A helical surface that mixes aromatic and aliphatic side chains with charged ones poses a problem: a binder must cover the nonpolar groups without stranding polar ones away from water or a partner. Here that surface belongs to a UPF0262 family protein from Alphaproteobacteria, and the binder is a nanobody.

The target sequence is: MTKIHRIVEVKLDTGSIGVKSADIEVERHRAISDLLDENHFRLAEPEHAEGPYRLYLSLSPDRMVMLVGCTKTGHEAEIPLPLTVLKKHISDYVIVCDNFYKTARAGEIHRLEAIDAGRRSIHDEAAELIAEILENKVILDKTTARRLFSLLYVLHMRGTPTII

The starting nanobody is: DVQLVESGGGLVQAGGSLGLSCAASGTIFGLLMMGWYRQAPGKQREMVATSFAGGDTNYADSAKGRFTISRDNAKNTVYLQMNSLKPEDTAVYYCNYASMSVSSDMKMYWGQGTQVTVSS

Here is the predicted structure of the unmutated complex.
Amino acid sequence: MTKIHRIVEVKLDTGSIGVKSADIEVERHRAISDLLDENHFRLAEPEHAEGPYRLYLSLSPDRMVMLVGCTKTGHEAEIPLPLTVLKKHISDYVIVCDNFYKTARAGEIHRLEAIDAGRRSIHDEAAELIAEILENKVILDKTTARRLFSLLYVLHMRGTPTII
Amino acid sequence: DVQLVESGGGLVQAGGSLGLSCAASGTIFGLLMMGWYRQAPGKQREMVATSFAGGDTNYADSAKGRFTISRDNAKNTVYLQMNSLKPEDTAVYYCNYASMSVSSDMKMYWGQGTQVTVSS
Repeated sequence: MTKIHRIVEVKLDTGSIGVKSADIEVERHRAISDLLDENHFRLAEPEHAEGPYRLYLSLSPDRMVMLVGCTKTGHEAEIPLPLTVLKKHISDYVIVCDNFYKTARAGEIHRLEAIDAGRRSIHDEAAELIAEILENKVILDKTTARRLFSLLYVLHMRGTPTII
Repeated sequence: DVQLVESGGGLVQAGGSLGLSCAASGTIFGLLMMGWYRQAPGKQREMVATSFAGGDTNYADSAKGRFTISRDNAKNTVYLQMNSLKPEDTAVYYCNYASMSVSSDMKMYWGQGTQVTVSS
């Protein structure tokens, strides 16, 4: 792991993403914090591969756009992440998260590990797809790809399953 | 790294009472369950009481009617009031928190345990 092959800042385009309910904003801040805490991320282009990087994220109906700024060189790369190819994973993730919360509220603790394992499987599949989509543009590890999926997911949330 | 801090254990005579508490050393996002487990020498760890988000509680048969779980959500603290204690309640008591959020995997937190000894 190289100290400079990482994202150090994430900003959201308020025009396209907007500001949502407090519950959703908590999930968004958590997803950003988790990504920034530890990640392995670099541009594939050799001139800009050293980082560190700043991300500016925006949304359109069919994609999340990552504007990647290399802090060392001043270079900016626009990298789209098509939402259409992740539609199944997003839908399945909604369903399994809802099932987890309902099961926890019902007190059926013995089932939570199996449900969470299923949730992690969807997460892993989505992470692999993200890494594949980005293959020629960005080099990242599995954990970073998982956290990018989490971030993509929370930016599309319209309501939060609430346990409280 | 978040740690659970337990207090309230000790030595008590049969028929007596003890109150246990457990607080997180920091913020746990997506906190959905707080509870108490116990382990007597030579036995498996067993659930005593759990408190779920939304207020539902669950008790082991051995604890019903004698033990009461409660929580302070603002302090991320769980309590176990134990009344009418019996020698068979002697065990190490562990607090347990479980979290899950939309953006993160399930995580389980365990305290280091506090000894409760009930003398006859």

All structures and binding outcomes here are computed predictions, not measurements. Residues are numbered sequentially along each chain, not by an antibody scheme. Each mutant is made from the running best and replaces it only by ranking better.

The mutation A53->L, in CDR2, leaves predicted affinity about the same. The alanine only grazes target I163 and I164, and leucine finds no lasting partner, so its extra nonpolar surface appears to go unused.

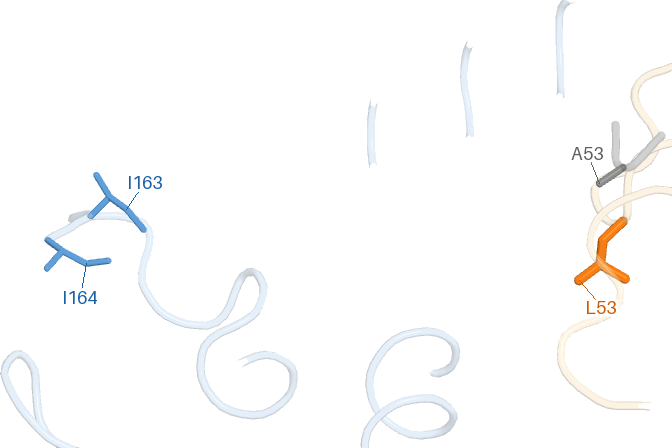
Binder A53->L beside target I163 and I164, with the old side chain gray, the new one orange and target residues blue. Each close-up shows one of several predicted models, with close polar atoms joined by dashes; the text counts only contacts that most of the models share.

At the same position, A53->P ranks level with the running best. Proline brushes target I163, while binder L32 loses its packing on target F100. Position 53 seems to contribute little.

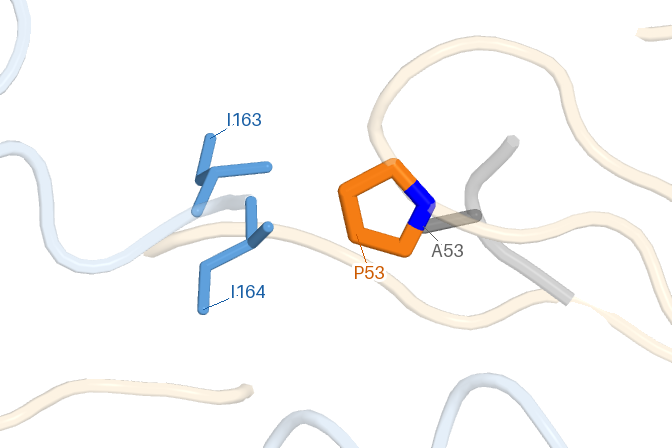
Binder A53->P beside target I163 and I164.

In CDR3, M100->P is predicted to impair binding. Methionine lies against target F100, Y101 and R119, whereas the mutant cannot be placed reliably. Proline has less reach and restricts the backbone, and either property could explain the loss.

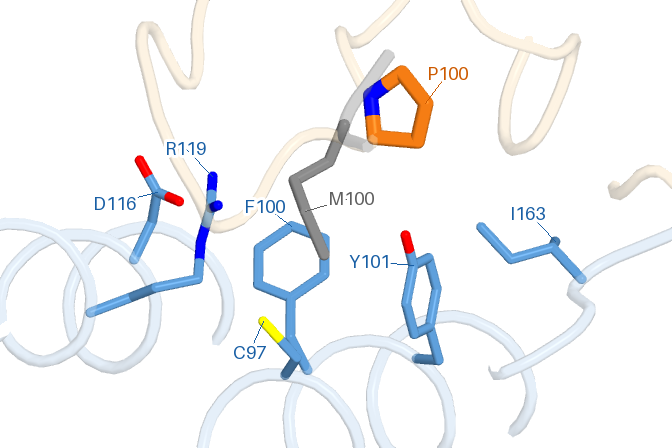
Binder M100->P, overlaid on the earlier pose, with target F100, Y101 and R119.

With S104->F, predicted affinity falls. The serine's backbone hydrogen-bonds to target R119. The mutant has no dependable binding geometry, so it is only an inference that a large ring disturbs this part of the loop.

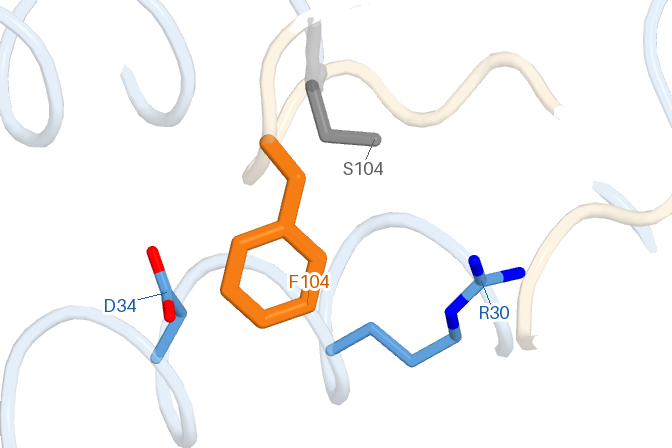
Binder S104->F near target R30 and D34.

In CDR1, F29->M makes little difference to predicted binding. Phenylalanine rests on target V26 and R30, and methionine keeps neither contact, which suggests that this packing is dispensable.

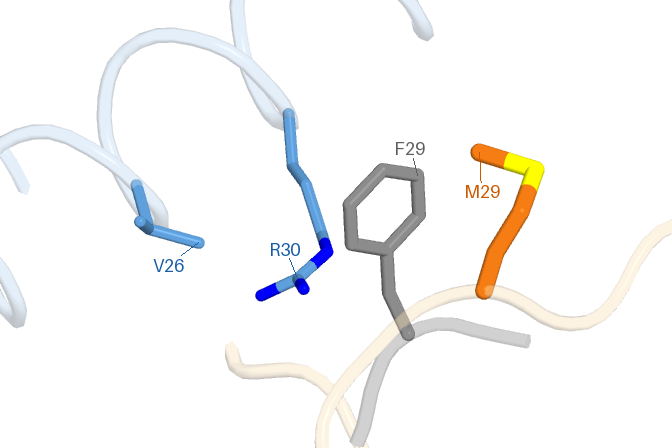
Binder F29->M beside target V26 and R30.

The pair S101->D and D105->S is predicted to destabilize the complex. Binder S101 makes a backbone hydrogen bond to target R119, while binder D105 packs on target R120 and forms a salt bridge with R146. The mutant's placement is uncertain, and neither mutation can be blamed alone.

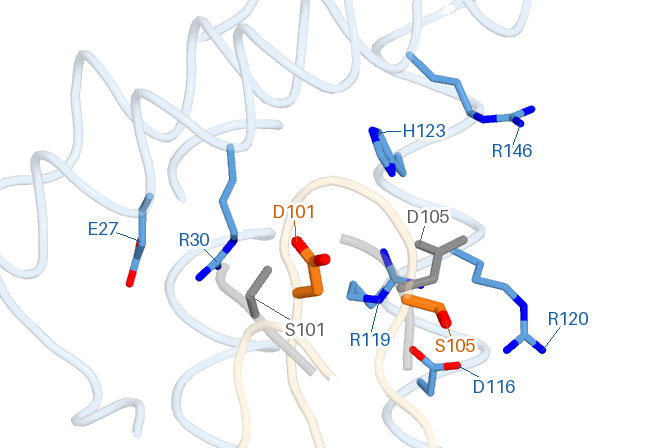
Binder S101->D and D105->S with target R119, R120 and R146.

A mutant combining F29->V and F52->Y ranks worse. Before the change, binder F29 meets target V26 and R30, and binder F52 meets target A104. No trustworthy model shows whether the shorter valine or the added hydroxyl is responsible.

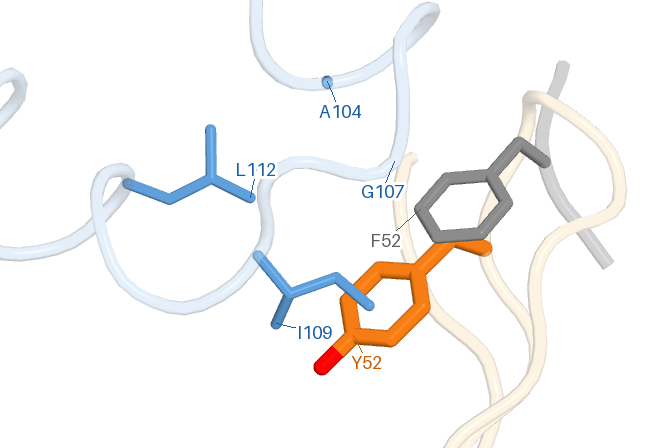
Binder F52->Y near target A104, G107, I109 and L112.

S104->A leaves the ranking essentially unchanged. The hydrogen bond to target R119 survives, as expected for a bond made by the backbone. Set beside the phenylalanine result, this suggests that small size matters here more than the hydroxyl.

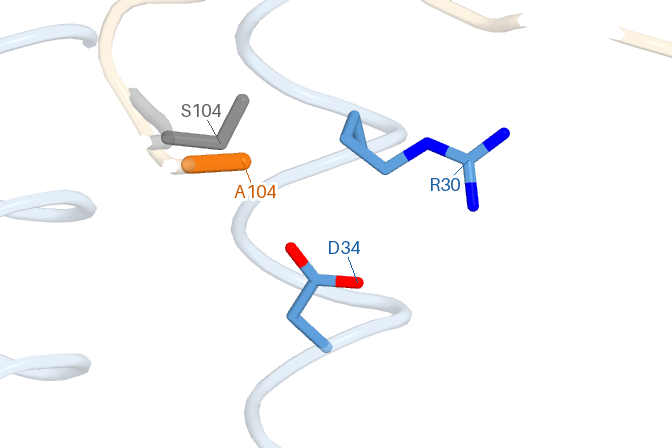
Binder S104->A near target R30 and D34.

D105->P is predicted to boost binding, and this mutant becomes the running best. Proline gives up the salt bridge to target R146 but still packs on R120, and binder V102 gains packing against target Y93. An exposed salt bridge often repays little of the cost of removing water from its charges, so the loop may simply settle better without the aspartate.

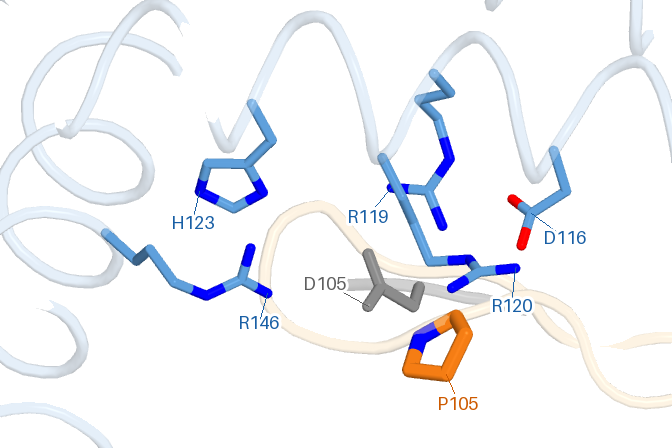
Binder D105->P with target R119, R120 and R146.

On this background, F29->L has little effect on predicted affinity. The ring covers target V26, E27 and R30, whereas leucine just reaches R30. Elsewhere, binder T57 and N58 gain contacts with target R105, while binder L32 leaves target Y101 and binder M106 leaves target E113, so gains may offset losses.

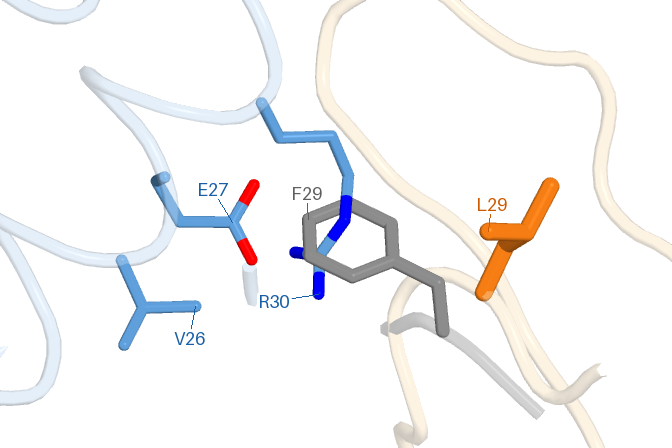
Binder F29->L beside target V26, E27 and R30.

S103->Y is predicted to diminish binding. In the running best, this serine hydrogen-bonds to target D34. Tyrosine instead lies against target A31 and S150, and binder F29 slips off target V26. The new packing apparently fails to compensate for a short hydroxyl well placed against a carboxylate.

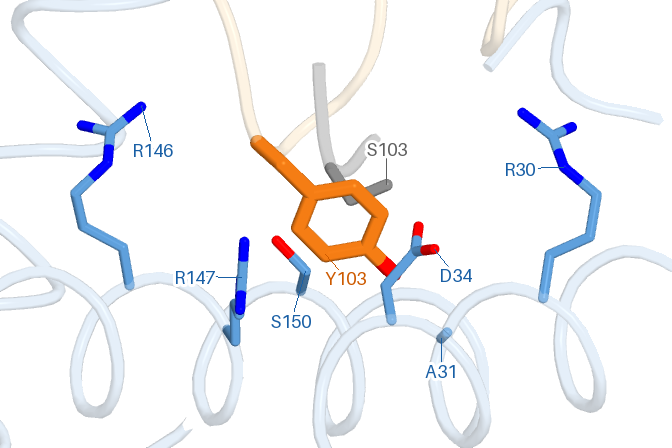
Binder S103->Y with target A31, D34 and S150.

A98->I is predicted to stabilize the complex and is carried forward. Alanine has no persistent partner, but isoleucine reaches target F100, plausibly filling a nonpolar gap beside the ring. Binder T57 and N58 also engage target R105, although binder F29 and L32 lose their packing on target V26 and Y101, respectively.

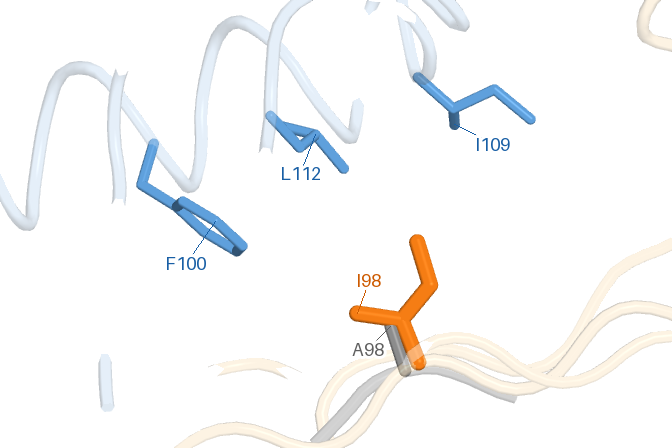
Binder A98->I with target F100, I109 and L112.

Predicted affinity falls with M106->H. Both side chains pack on target F100 and D116, and the backbone bond to D116 remains, but histidine exchanges target L112 for R119. Binder D56, T57 and N58 also lose contacts with target Y101 and R105. A polar ring probably suits the surface around target F100 and L112 less well than a flexible, nonpolar chain.

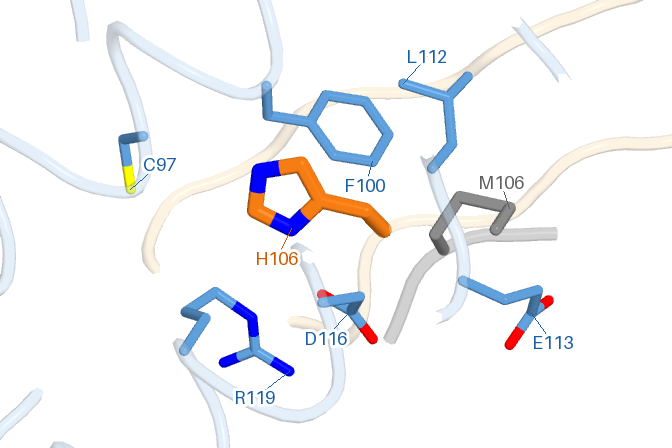
Binder M106->H with target F100, L112, D116 and R119.

Together, G30->N and F52->M are predicted to improve binding, and both join the running best. Their own contacts do not explain the gain: binder residue 30 still skims target R30, and residue 52 still lies on target Y101, A104 and R105. Nearby, binder Y37 and T50 gain hydrogen bonds to the backbone of target G107 and R105, respectively, and binder L32 regains target Y101, while binder D56 loses its bond to that tyrosine. Methionine's flexibility may let this face seat more closely, but the credit belongs to the pair.

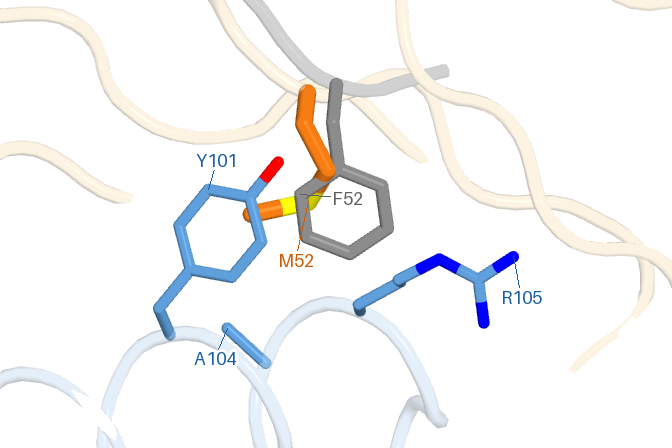
Binder F52->M with target Y101, A104 and R105.

The combination T50->N and P105->S ranks about the same and is not kept. Asparagine preserves the hydrogen bond to the backbone of target R105 without threonine's packing, and serine only grazes target R120, where proline packed. Binder residues 56 to 58 lose contacts with target R105, while binder D56 recovers its bond to target Y101. Unless the two mutations offset each other, proline itself is not essential at position 105.

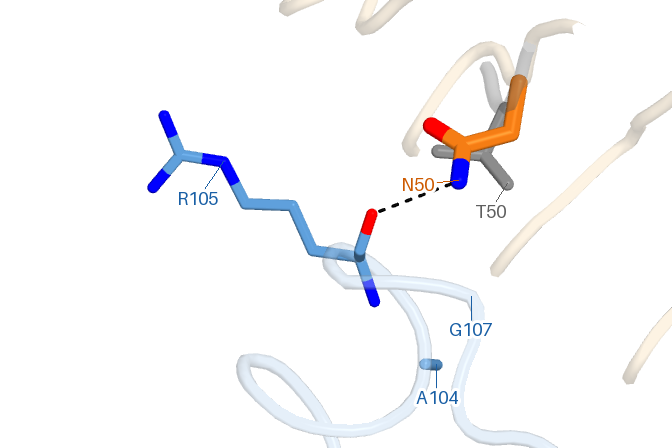
Binder T50->N with target A104, R105 and G107.

With D56->K and I98->W, predicted affinity falls sharply. Aspartate forms a salt bridge with target R105, whereas lysine, which shares arginine's positive charge, holds no contact. Isoleucine packs on target F100 and L112, whereas tryptophan lies on I109 and L112. The hydrogen bonds from binder Y37 and T50 also vanish. Charge repulsion and excess bulk are both plausible causes, and this mutant cannot separate them.

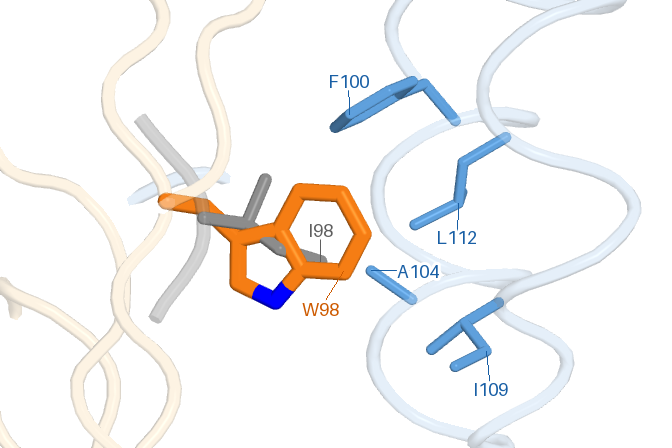
Binder I98->W with target F100, I109 and L112.

N96->L leaves predicted binding about level, so the running best stands. Leucine packs on target I109, which asparagine scarcely reaches, but binder I98 loses target L112 and binder V102 loses a backbone bond to target H123. The local gain may be cancelled elsewhere in the loop.

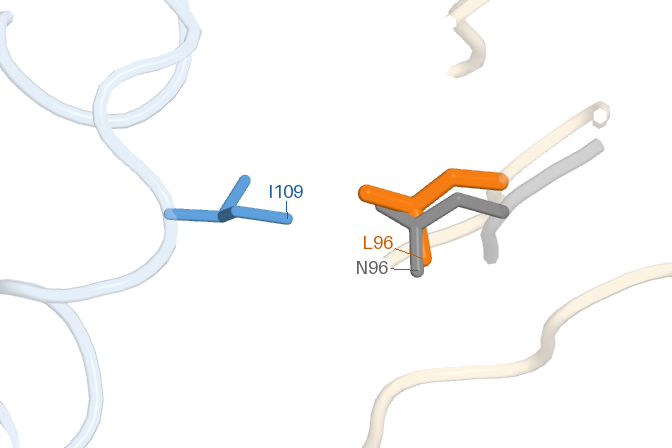
Binder N96->L beside target I109.

The best design overall carries G30->N, F52->M, A98->I and D105->P. It ranks far better than the starting nanobody, although its interface is predicted with only moderate confidence.

Its sequence is: DVQLVESGGGLVQAGGSLGLSCAASGTIFNLLMMGWYRQAPGKQREMVATSMAGGDTNYADSAKGRFTISRDNAKNTVYLQMNSLKPEDTAVYYCNYISMSVSSPMKMYWGQGTQVTVSS

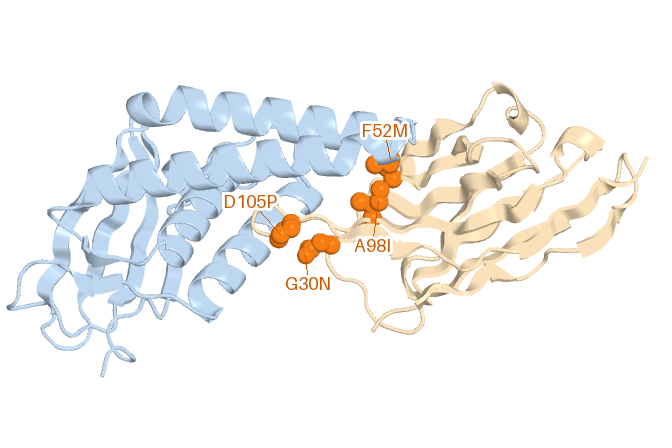
The final complex, with the target pale blue, the binder pale orange and the side chains that differ from the start as orange spheres.

The predictions favor a binder that surrounds target F100 and its nonpolar neighbors with aliphatic or methionine side chains, here L32, I98, M100 and M106. They also favor a CDR3 backbone able to hydrogen-bond to target Y93, D116, R119 and H123. Within that loop, V102 packs on target Y93, S150 and Y153, serine suits position 103 opposite target D34, a small residue suits 104, and proline is preferred to aspartate at 105.

A second patch centers on target R105, met by binder T50, M52, T57, N58 and the acidic D56. Beside it, framework residues Y37, M47 and W110 cover target G107 and I109. Binder positions 29, 53 and 96 show little response to the single mutations tried.

The models disfavor proline at binder position 100, large aromatic rings at 103 and 104, and histidine at 106. They also disfavor the pairs S101->D with D105->S, F29->V with F52->Y and, most strongly, D56->K with I98->W. Added nonpolar bulk appears most useful where it reaches target F100 while leaving the surrounding hydrogen bonds in place.